Interviewer: This site on a glyoxalase from Chloroflexota mixes helical leucines and a phenylalanine with several glutamates. How does an antibody Fv cover the hydrophobic side chains while accommodating the charges beside them?

The target is: MTSTIKYITFDCHNPLLLAEFWSAVLEYETENWPVIDGATSKPRDGGVPHIAFIKVPEAKTAKNRLHLDIQPVDGAMESEVERLVELGATRIDVFNEPSETWTVMNDPEGNEFCVLKPRFAES

The starting design is: VH: QVQLQESGPGLVKPSQTLSLTCSFSGFSLSTKESGVGWIRQPSGKGLEWLAHIYYDDEKNYNPSLKSRLTISKDTSKNQVSLKITSVTAADTAVYFCAHQTKAIKPFRMWGQGTLVTVSS VL: DIQMTQSTSSLSASVGDRVTITCRASQSIGGRLNWYQQKPGKAVKLLIYYTDNLQSGVPSRFSGSGSGTDYTLTISSLQQEDFATYFCQQHYSNALTFGQGTKLEIK

The predicted pose of the binder on its target:
């Protein structure tokens, strides 16, 4: 084995905003990287991967081909979606399959992500 | 559909204590990140931030007014209260409450405001 | 305290004009700058937060820019409903402060 994932990196317009948003979502710690015009959101326990945000001049022009799926730890999917909207996310769509439900959202810069049903649901 | 509504006495005499209540719906102060701030605007003048309180009872006050201000919350009633002691005519203003979060701090939704006049 | 200065208190413009409103901080605020719109007798509305991020539901003719101490709100093609007073606000410190406001009037 030769590699591990250290960072999941987003190119963005406002690294500080996205890092603070995702740190609030995940209860992660924000670290500012002013020299390279970037920031990170990292697990408080020192784990990996971190989420990095790097300022670029290019605008987002299409749906991302990679997105994060997040799962509420201690509450309902609908309550988590409302919390995320308060933080600056946008609700896009709700998908209801016979055996599962998830909500598609955009972060403050329009990066798509999903909120899943909570992990404490019966298996 | 976050909504906030201010209520207050309308008229207060100098030297008395001004008490204001913000009643809100569409969010709860039991929700992590949620908070409420108070802002005022004297007639024909700009906006002045007074105080805010968050879900975890963290409070911050405008330093120039701090000795006269007390903010508190009643999470079960969806209410936040502000008290201003020893009022003068300079405290005559429209008072707004507004919703914010602790990490992402803009005041996203504001109440309509309530006029308070300090007059003898 | 961090003082926020909007050097222009009043500004006249016509529908369709490009308008810029400036805001200067007494120290660097690292992009922690919001813009609000107020119409007479109305609740204040958030337009832009963190310098350049549009609040949901705000028209794309509004944009923000700046860094350090100097920040700008731009309306690319002024509409009738945009005549209002505009405030900047810093959230770099816990002692939040607003600019004095810039009133945008019909010419």
């Amino acid at each position: 084995m030769t590699s591990t994932i250290k960072y999941i990196t987003f190119d963005c317009h406002n690294p500080l905003l996205l890092a603070e948003f995702w740190s609030a979502v995940l209860e992660y710690e924000t670290e500012n990287w002013p020299v390279i015009d970037g920031a990170t959101s990292k697990p408080r326990d020192g784990g990996v991967p971190h989420i990095a945000f790097i300022k670029v001049p290019e605008a987002k022009t299409a749906k991302n081909r990679l997105h994060l799926d997040i799962q509420p730890v201690d509450g309902a999917m609908e309550s988590e979606v409302e919390r995320l909207v308060e933080l600056g996310a946008t609700r896009i769509d709700v998908f209801n399959e016979p055996s599962e439900t998830w909500t598609v959202m955009n972060d403050p810069e329009g990066n798509e992500f999903c909120v899943l049903k909570p992990r404490f649901a019966e298996s | 559909q976050v909504q906030l509504q201010e209520s207050g006495p309308g008229l207060v005499k100098p030297s008395q204590t001004l008490s204001l209540t913000c009643s809100f719906s569409g969010f709860s102060l039991s929700t992590k990140e949620s908070g409420v701030g108070w802002i005022r605007q004297p007639s024909g003048k700009g906006l002045e931030w007074l105080a805010h309180i968050y879900y975890d009872d963290e409070k911050n006050y405008n330093p120039s007014l701090k000795s006269r201000l007390t903010i508190s919350k009643d999470t079960s009633k969806n209410q936040v209260s502000l008290k201003i002691t020893s009022v003068t005519a300079a405290d005559t203003a429209v008072y707004f409450c507004a919703h914010q979060t602790k990490a992402i701090k803009p005041f996203r939704m504001w109440g309509q405001g309530t006029l308070v006049t300090v007059s003898s | 305290d961090i003082q926020m200065t909007q050097s222009t208190s009043s500004l006249s413009a016509s529908v369709g004009d490009r308008v810029t409103i400036t805001c200067r901080a007494s120290q660097s605020i690292g992009g922690r700058l919001n813009w609000y719109q107020q119409k007479p007798g109305k609740a204040v509305k958030l337009l832009i937060y963190y310098t350049d991020n549009l609040q949901s539901g705000v028209p794309s003719r509004f944009s923000g820019s700046g860094s350090g101490t100097d920040y700008t709100l731009t309306i690319s093609s002024l509409q009738q409903e945009d005549f209002a007073t505009y405030f900047c606000q810093q959230h770099y410190s816990n002692a939040l402060t607003f600019g004095q406001g810039t009133k945008l009037e019909i010419k």

Designer: We can compare variants, each with its parent, the best design so far. All structures and binding outcomes here are computed, not measured. HC and LC mark the binder's heavy and light chains, numbered sequentially along each, and residues without a prefix are the target's.

Interviewer: What does LC R32Y do in CDR-L1?

Designer: It is predicted to be neutral, so the parent stays. LC Arg32 lies against Leu16 and forms a salt bridge with Glu20. Tyrosine touches both and hydrogen-bonds to Glu20, which may compensate for the missing charge pair. Several contacts elsewhere also shift.

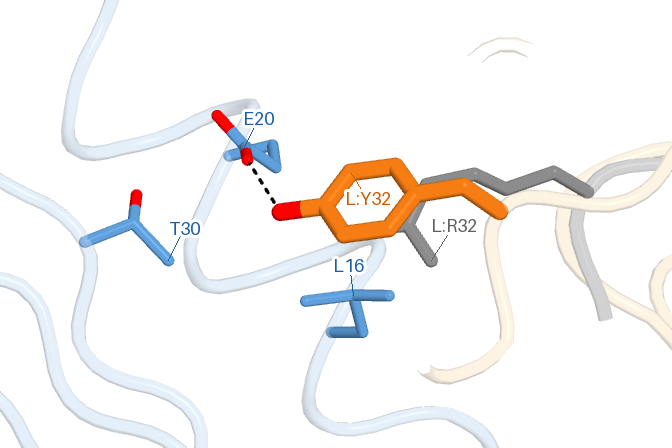
LC R32Y is shown near Leu16, Glu20 and Thr30, with the old side chain gray, the new one orange and target residues blue. Here and below, any dashes link polar atoms that lie close in one sampled model; the text counts only contacts that most of the models share.

Interviewer: And methionine there, LC R32M?

Designer: That gives a large predicted loss, with no reliable bound structure. Methionine can reproduce neither arginine's salt bridge nor tyrosine's hydrogen bond, suggesting that this parent needs a polar partner for Glu20 here.

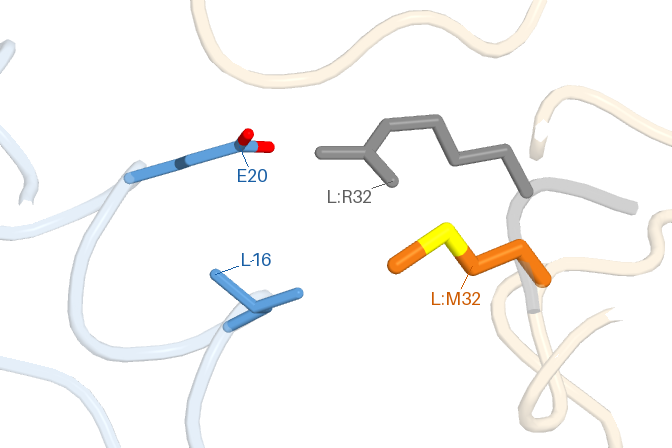
LC R32M is shown with target Leu16 and Glu20.

Interviewer: What about HC S34E in CDR-H1 together with LC R32G?

Designer: The pair is predicted to be strongly deleterious, and its placement is uncertain. HC Ser34 hydrogen-bonds to Glu86, which a glutamate might repel, while glycine removes the side chain that meets Leu16 and Glu20. Either replacement could be responsible.

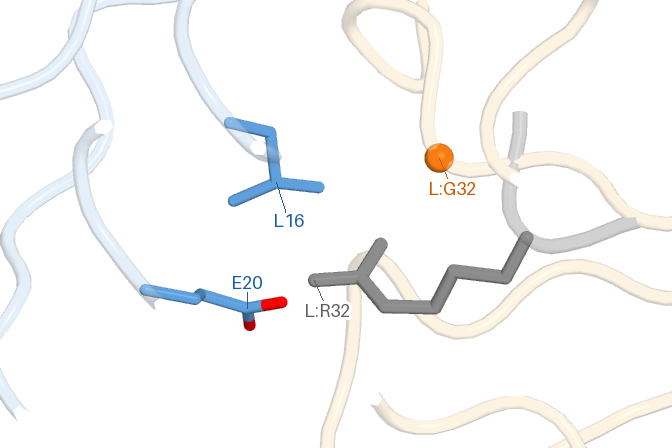
LC R32G is shown with target Leu16 and Glu20.

Interviewer: How does HC R108N fare in CDR-H3?

Designer: It brings a large predicted loss. HC Arg108 hydrogen-bonds to the backbone of Glu86 and Leu87. The variant has no dependable pose, but asparagine is plausibly too short to reach those atoms.

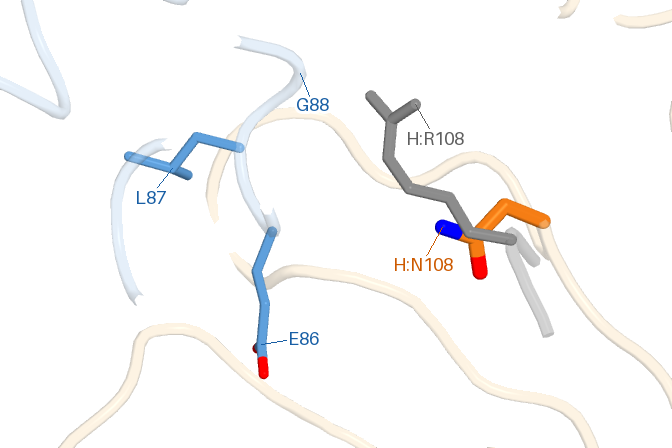
HC R108N appears beside target Glu86, Leu87 and Gly88.

Interviewer: What follows from HC K32E in CDR-H1?

Designer: A large predicted loss. HC Lys32 rests against Glu27 in a salt bridge. Reversing the charge probably turns attraction into repulsion, though the new contacts cannot be assigned.

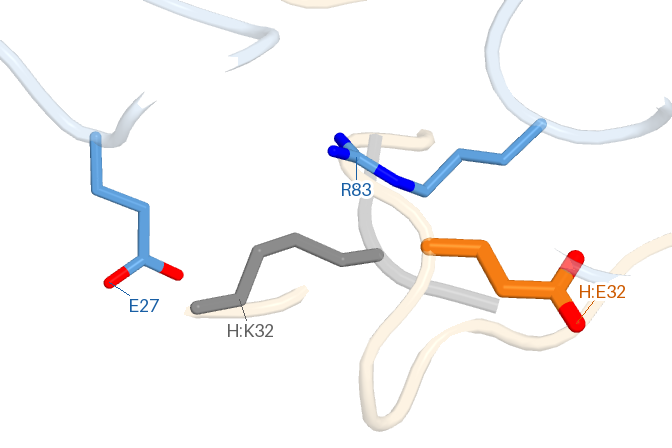
HC K32E appears beside target Glu27 and Arg83.

Interviewer: And HC R108H?

Designer: Histidine is predicted to be strongly deleterious, leaving the complex unresolved. Like asparagine, it can donate a hydrogen bond, but it is shorter than arginine and mostly uncharged. Engaging the backbone of Glu86 and Leu87 may take reach, positive charge or both.

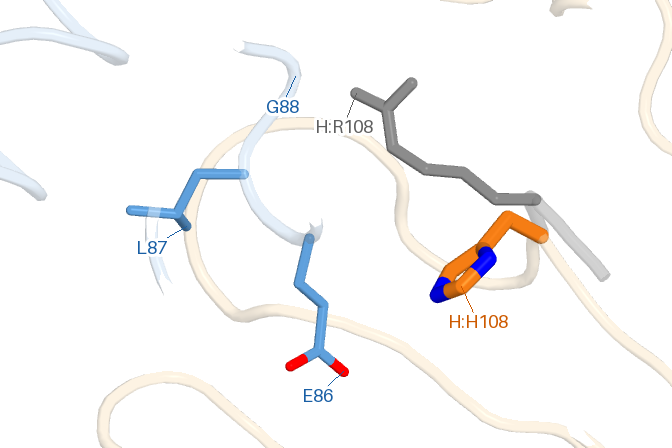
HC R108H is drawn with target Glu86, Leu87 and Gly88.

Interviewer: Suppose HC S34K is combined with LC Y49F in the framework.

Designer: The result is a large predicted loss, without a trustworthy structure. Lysine may be too bulky where HC Ser34 meets Glu86, despite its complementary charge. Phenylalanine keeps the ring that LC Tyr49 offers Leu17 but drops the hydroxyl. Their effects cannot be separated.

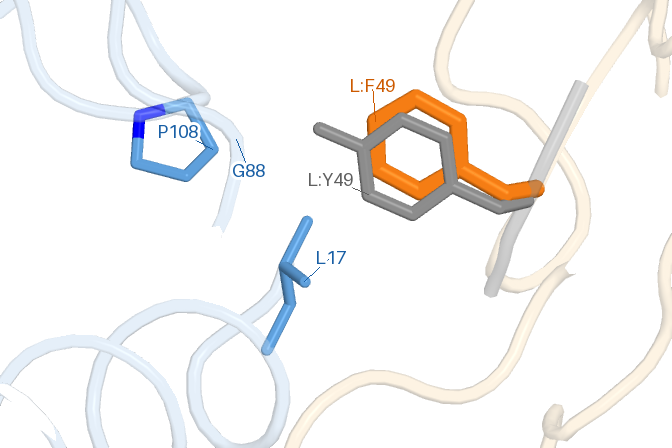
LC Y49F is drawn with target Leu17, Gly88 and Pro108.

Interviewer: What about two aromatics in CDR-H3, HC I104F and HC R108Y?

Designer: Together they are predicted to be strongly deleterious. HC Ile104 nestles against Leu17, Glu20 and Phe21, where a rigid ring may fit poorly, and tyrosine may forfeit the backbone hydrogen bonds of HC Arg108. No clear pose emerges, and neither replacement can be singled out.

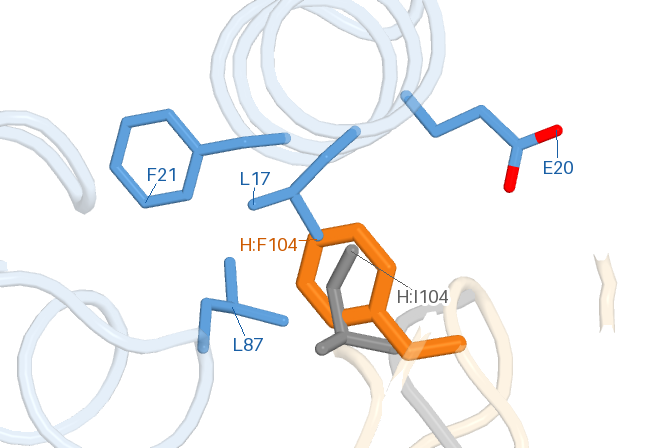
HC I104F is shown among target Leu17, Glu20, Phe21 and Leu87.

Interviewer: How does LC D52E do in CDR-L2?

Designer: It produces a large predicted loss. LC Asp52 touches His13 and hydrogen-bonds to both His13 and Asn14. Glutamate preserves the charge, so its extra methylene may misplace the carboxylate, although the modelled complex is too uncertain to show this.

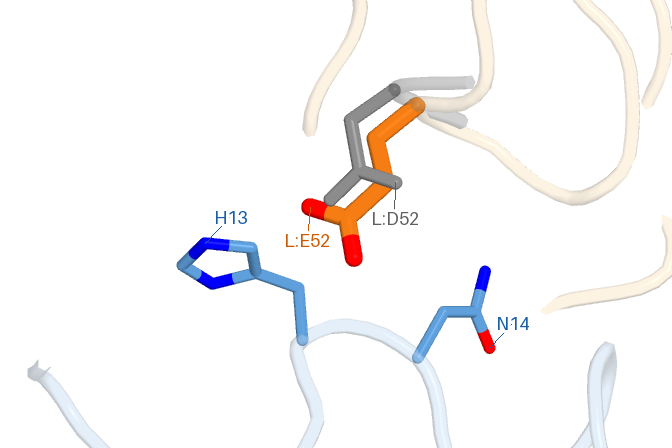
LC D52E is shown with target His13 and Asn14.

Interviewer: And LC Y49N?

Designer: That is a predicted loss, though less severe than the preceding ones. The variant cannot be placed reliably, but a small polar amide presumably covers Leu17 less well than the ring of LC Tyr49.

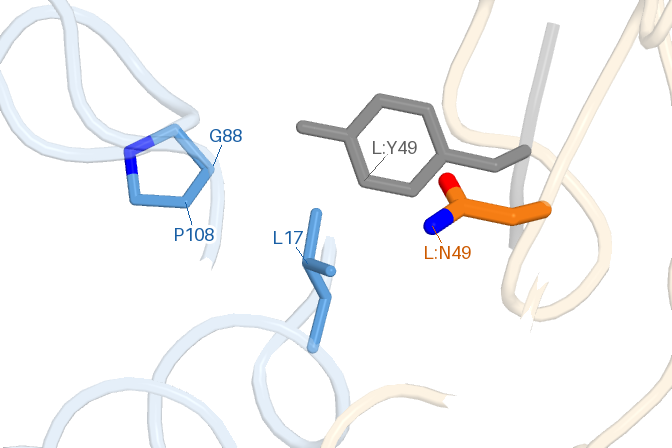
LC Y49N appears near target Leu17, Gly88 and Pro108.

Interviewer: What happens with HC I104E?

Designer: It is predicted to be strongly deleterious, with no convincing binding geometry. In isoleucine's place, a carboxylate would face hydrophobic Leu17 and Phe21 and acidic Glu20, probably shedding water without finding a partner.

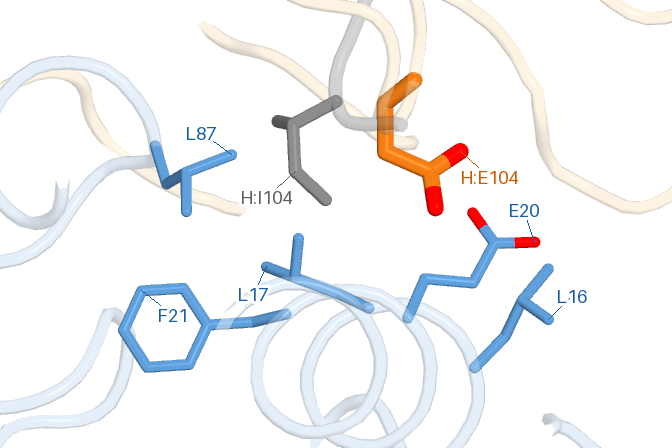
HC I104E is overlaid on the parent's pose, with target Leu16, Leu17, Glu20, Phe21 and Leu87.

Interviewer: And HC K32L?

Designer: Leucine gives a large predicted loss, and its contacts are unresolved. It cannot replace lysine's salt bridge to Glu27. Since both uncharged and acidic replacements fare poorly, the positive charge itself seems to matter.

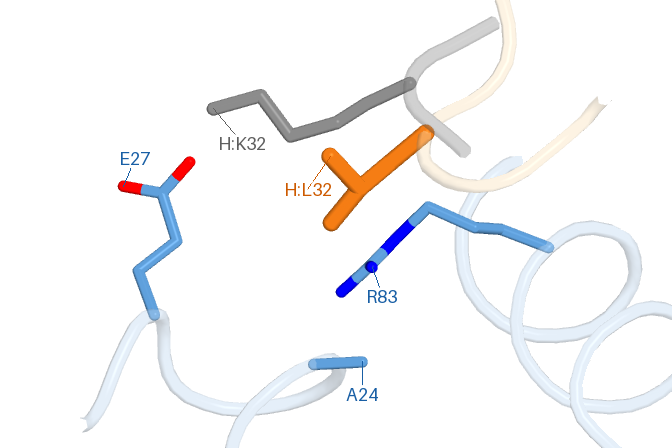
HC K32L is overlaid on the parent's pose, with target Ala24, Glu27 and Arg83.

Interviewer: What does HC F27R do in CDR-H1?

Designer: It is predicted to be beneficial, and this variant becomes the parent. HC Phe27 only grazes Glu86, whereas arginine lies along Glu82 and Glu86 and hydrogen-bonds to the Glu82 backbone. A long, positive side chain appears to suit this acidic patch, even though HC Thr31 loses contact with Arg83 and HC Ser34 loses its hydrogen bond to Glu86.

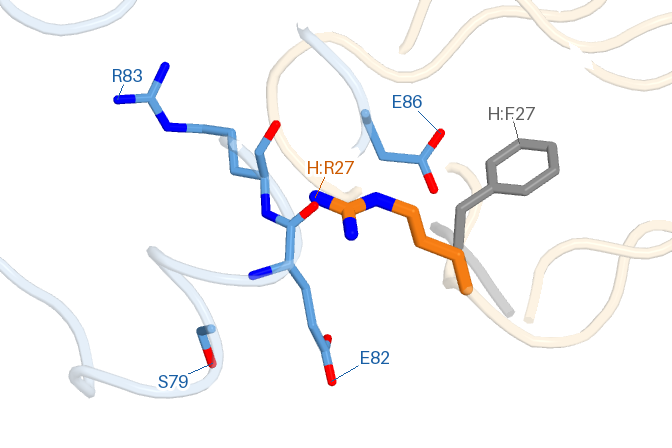
HC F27R is drawn with target Ser79, Glu82, Arg83 and Glu86.

Interviewer: What about LC G31T in CDR-L1 with LC Y50W in CDR-L2?

Designer: The pair yields a predicted gain, and both are carried forward. LC Gly31 has no steady target contact, while threonine just brushes Asn14. LC Tyr50 contacts Leu16, Leu17 and Glu20, with a hydrogen bond to Glu20 and a backbone hydrogen bond to Asn14. Tryptophan keeps only the leucine contacts.

Elsewhere, HC Arg27 gains contact with Arg83, HC Glu33 with Ala24 and HC Arg108 with Glu86. Hydrogen bonds from HC His99 to Glu86 and LC Asp52 to Asn14 disappear, and LC Arg32 loosens from Leu16. The broader ring may cover the leucines better, but these mixed changes do not clearly explain the gain, and neither replacement can take sole credit.

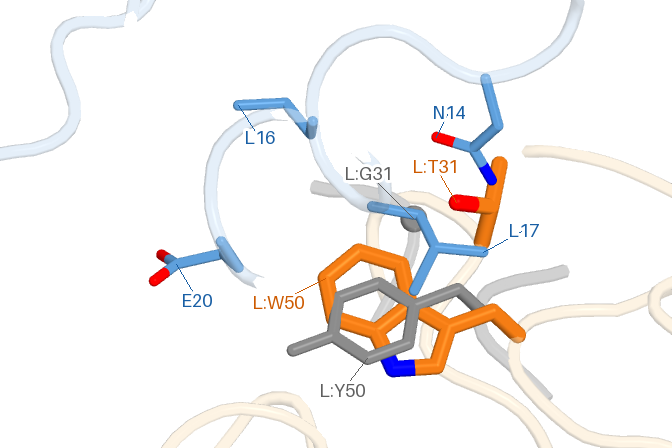
LC Y50W and LC G31T are shown with target Asn14, Leu16, Leu17 and Glu20.

Interviewer: How does HC I104W fare on this parent?

Designer: It causes a large predicted loss. HC Ile104 now sits among Leu17, Glu20, Phe21 and Leu87. Tryptophan finds no settled pose and is probably too large, suggesting that shape matters here alongside hydrophobicity.

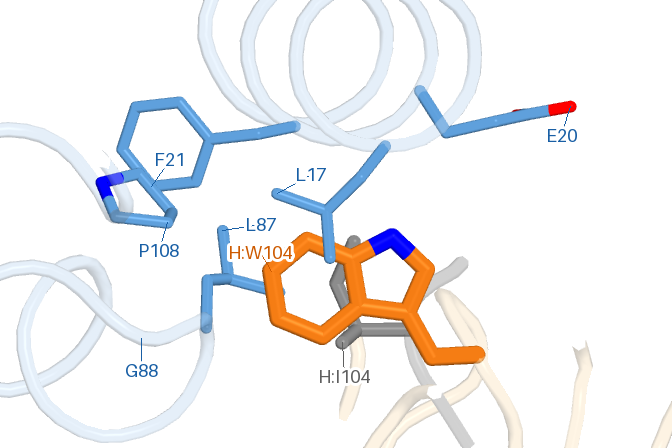
HC I104W appears among target Leu17, Glu20, Phe21 and Leu87.

Interviewer: And LC R32M on this parent?

Designer: Now it is predicted to be beneficial, and it is kept. In this parent, LC Arg32 has no salt bridge to Glu20 and hardly reaches Leu16. Methionine packs against Leu16, and LC Thr31 settles against Asn14. The same replacement was strongly deleterious in the starting design, so its value seems to depend on whether it sacrifices a working polar contact.

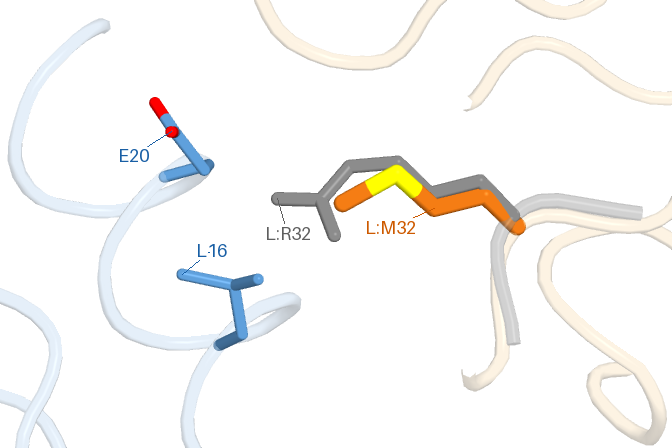
LC R32M is drawn with target Leu16 and Glu20.

Interviewer: Which design is best overall?

Designer: The one carrying HC F27R, LC G31T, LC R32M and LC Y50W. It shows a large predicted gain over the start, with a confidently modelled interface in which HC Arg27 forms salt bridges to Glu82 and Glu86.

Its sequence is: VH: QVQLQESGPGLVKPSQTLSLTCSFSGRSLSTKESGVGWIRQPSGKGLEWLAHIYYDDEKNYNPSLKSRLTISKDTSKNQVSLKITSVTAADTAVYFCAHQTKAIKPFRMWGQGTLVTVSS VL: DIQMTQSTSSLSASVGDRVTITCRASQSIGTMLNWYQQKPGKAVKLLIYWTDNLQSGVPSRFSGSGSGTDYTLTISSLQQEDFATYFCQQHYSNALTFGQGTKLEIK

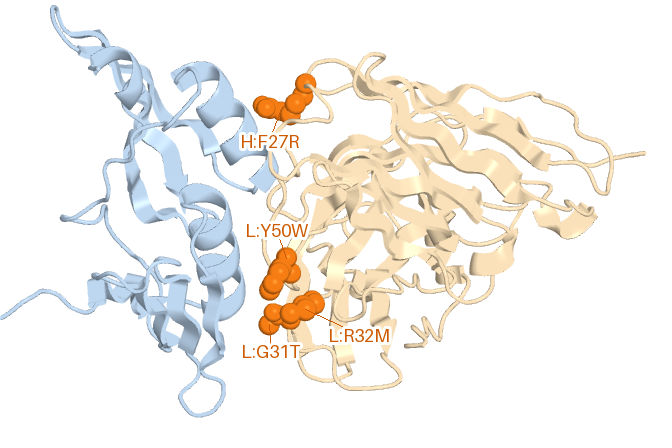
The whole final complex shows the target in pale blue, the binder in pale orange and side chains that differ from the start as orange spheres.

Interviewer: So what does this target want from a binder?

Designer: The predictions favor long, positive side chains on the heavy chain: HC Arg27 at Glu82 and Glu86, HC Lys32 at Glu27, and HC Arg108 at the Glu86 backbone. For the hydrophobic surface, they favor compact HC Ile104 among Leu17, Phe21 and Leu87, with aromatic LC Tyr49 on Leu17 and LC Trp50 across Leu16 and Leu17. Short polar residues meet the neighboring loop, LC Asp52 at His13 and LC Thr31 at Asn14, though LC Thr31 and LC Trp50 are supported only as a pair.

They disfavor removing the positive charge at HC 32 or HC 108, putting an acid or a bulky ring at HC 104, lengthening LC Asp52, and trading LC Tyr49 for a small amide. At LC 32, they favor a polar partner while that position engages Glu20, and methionine against Leu16 once that contact is gone.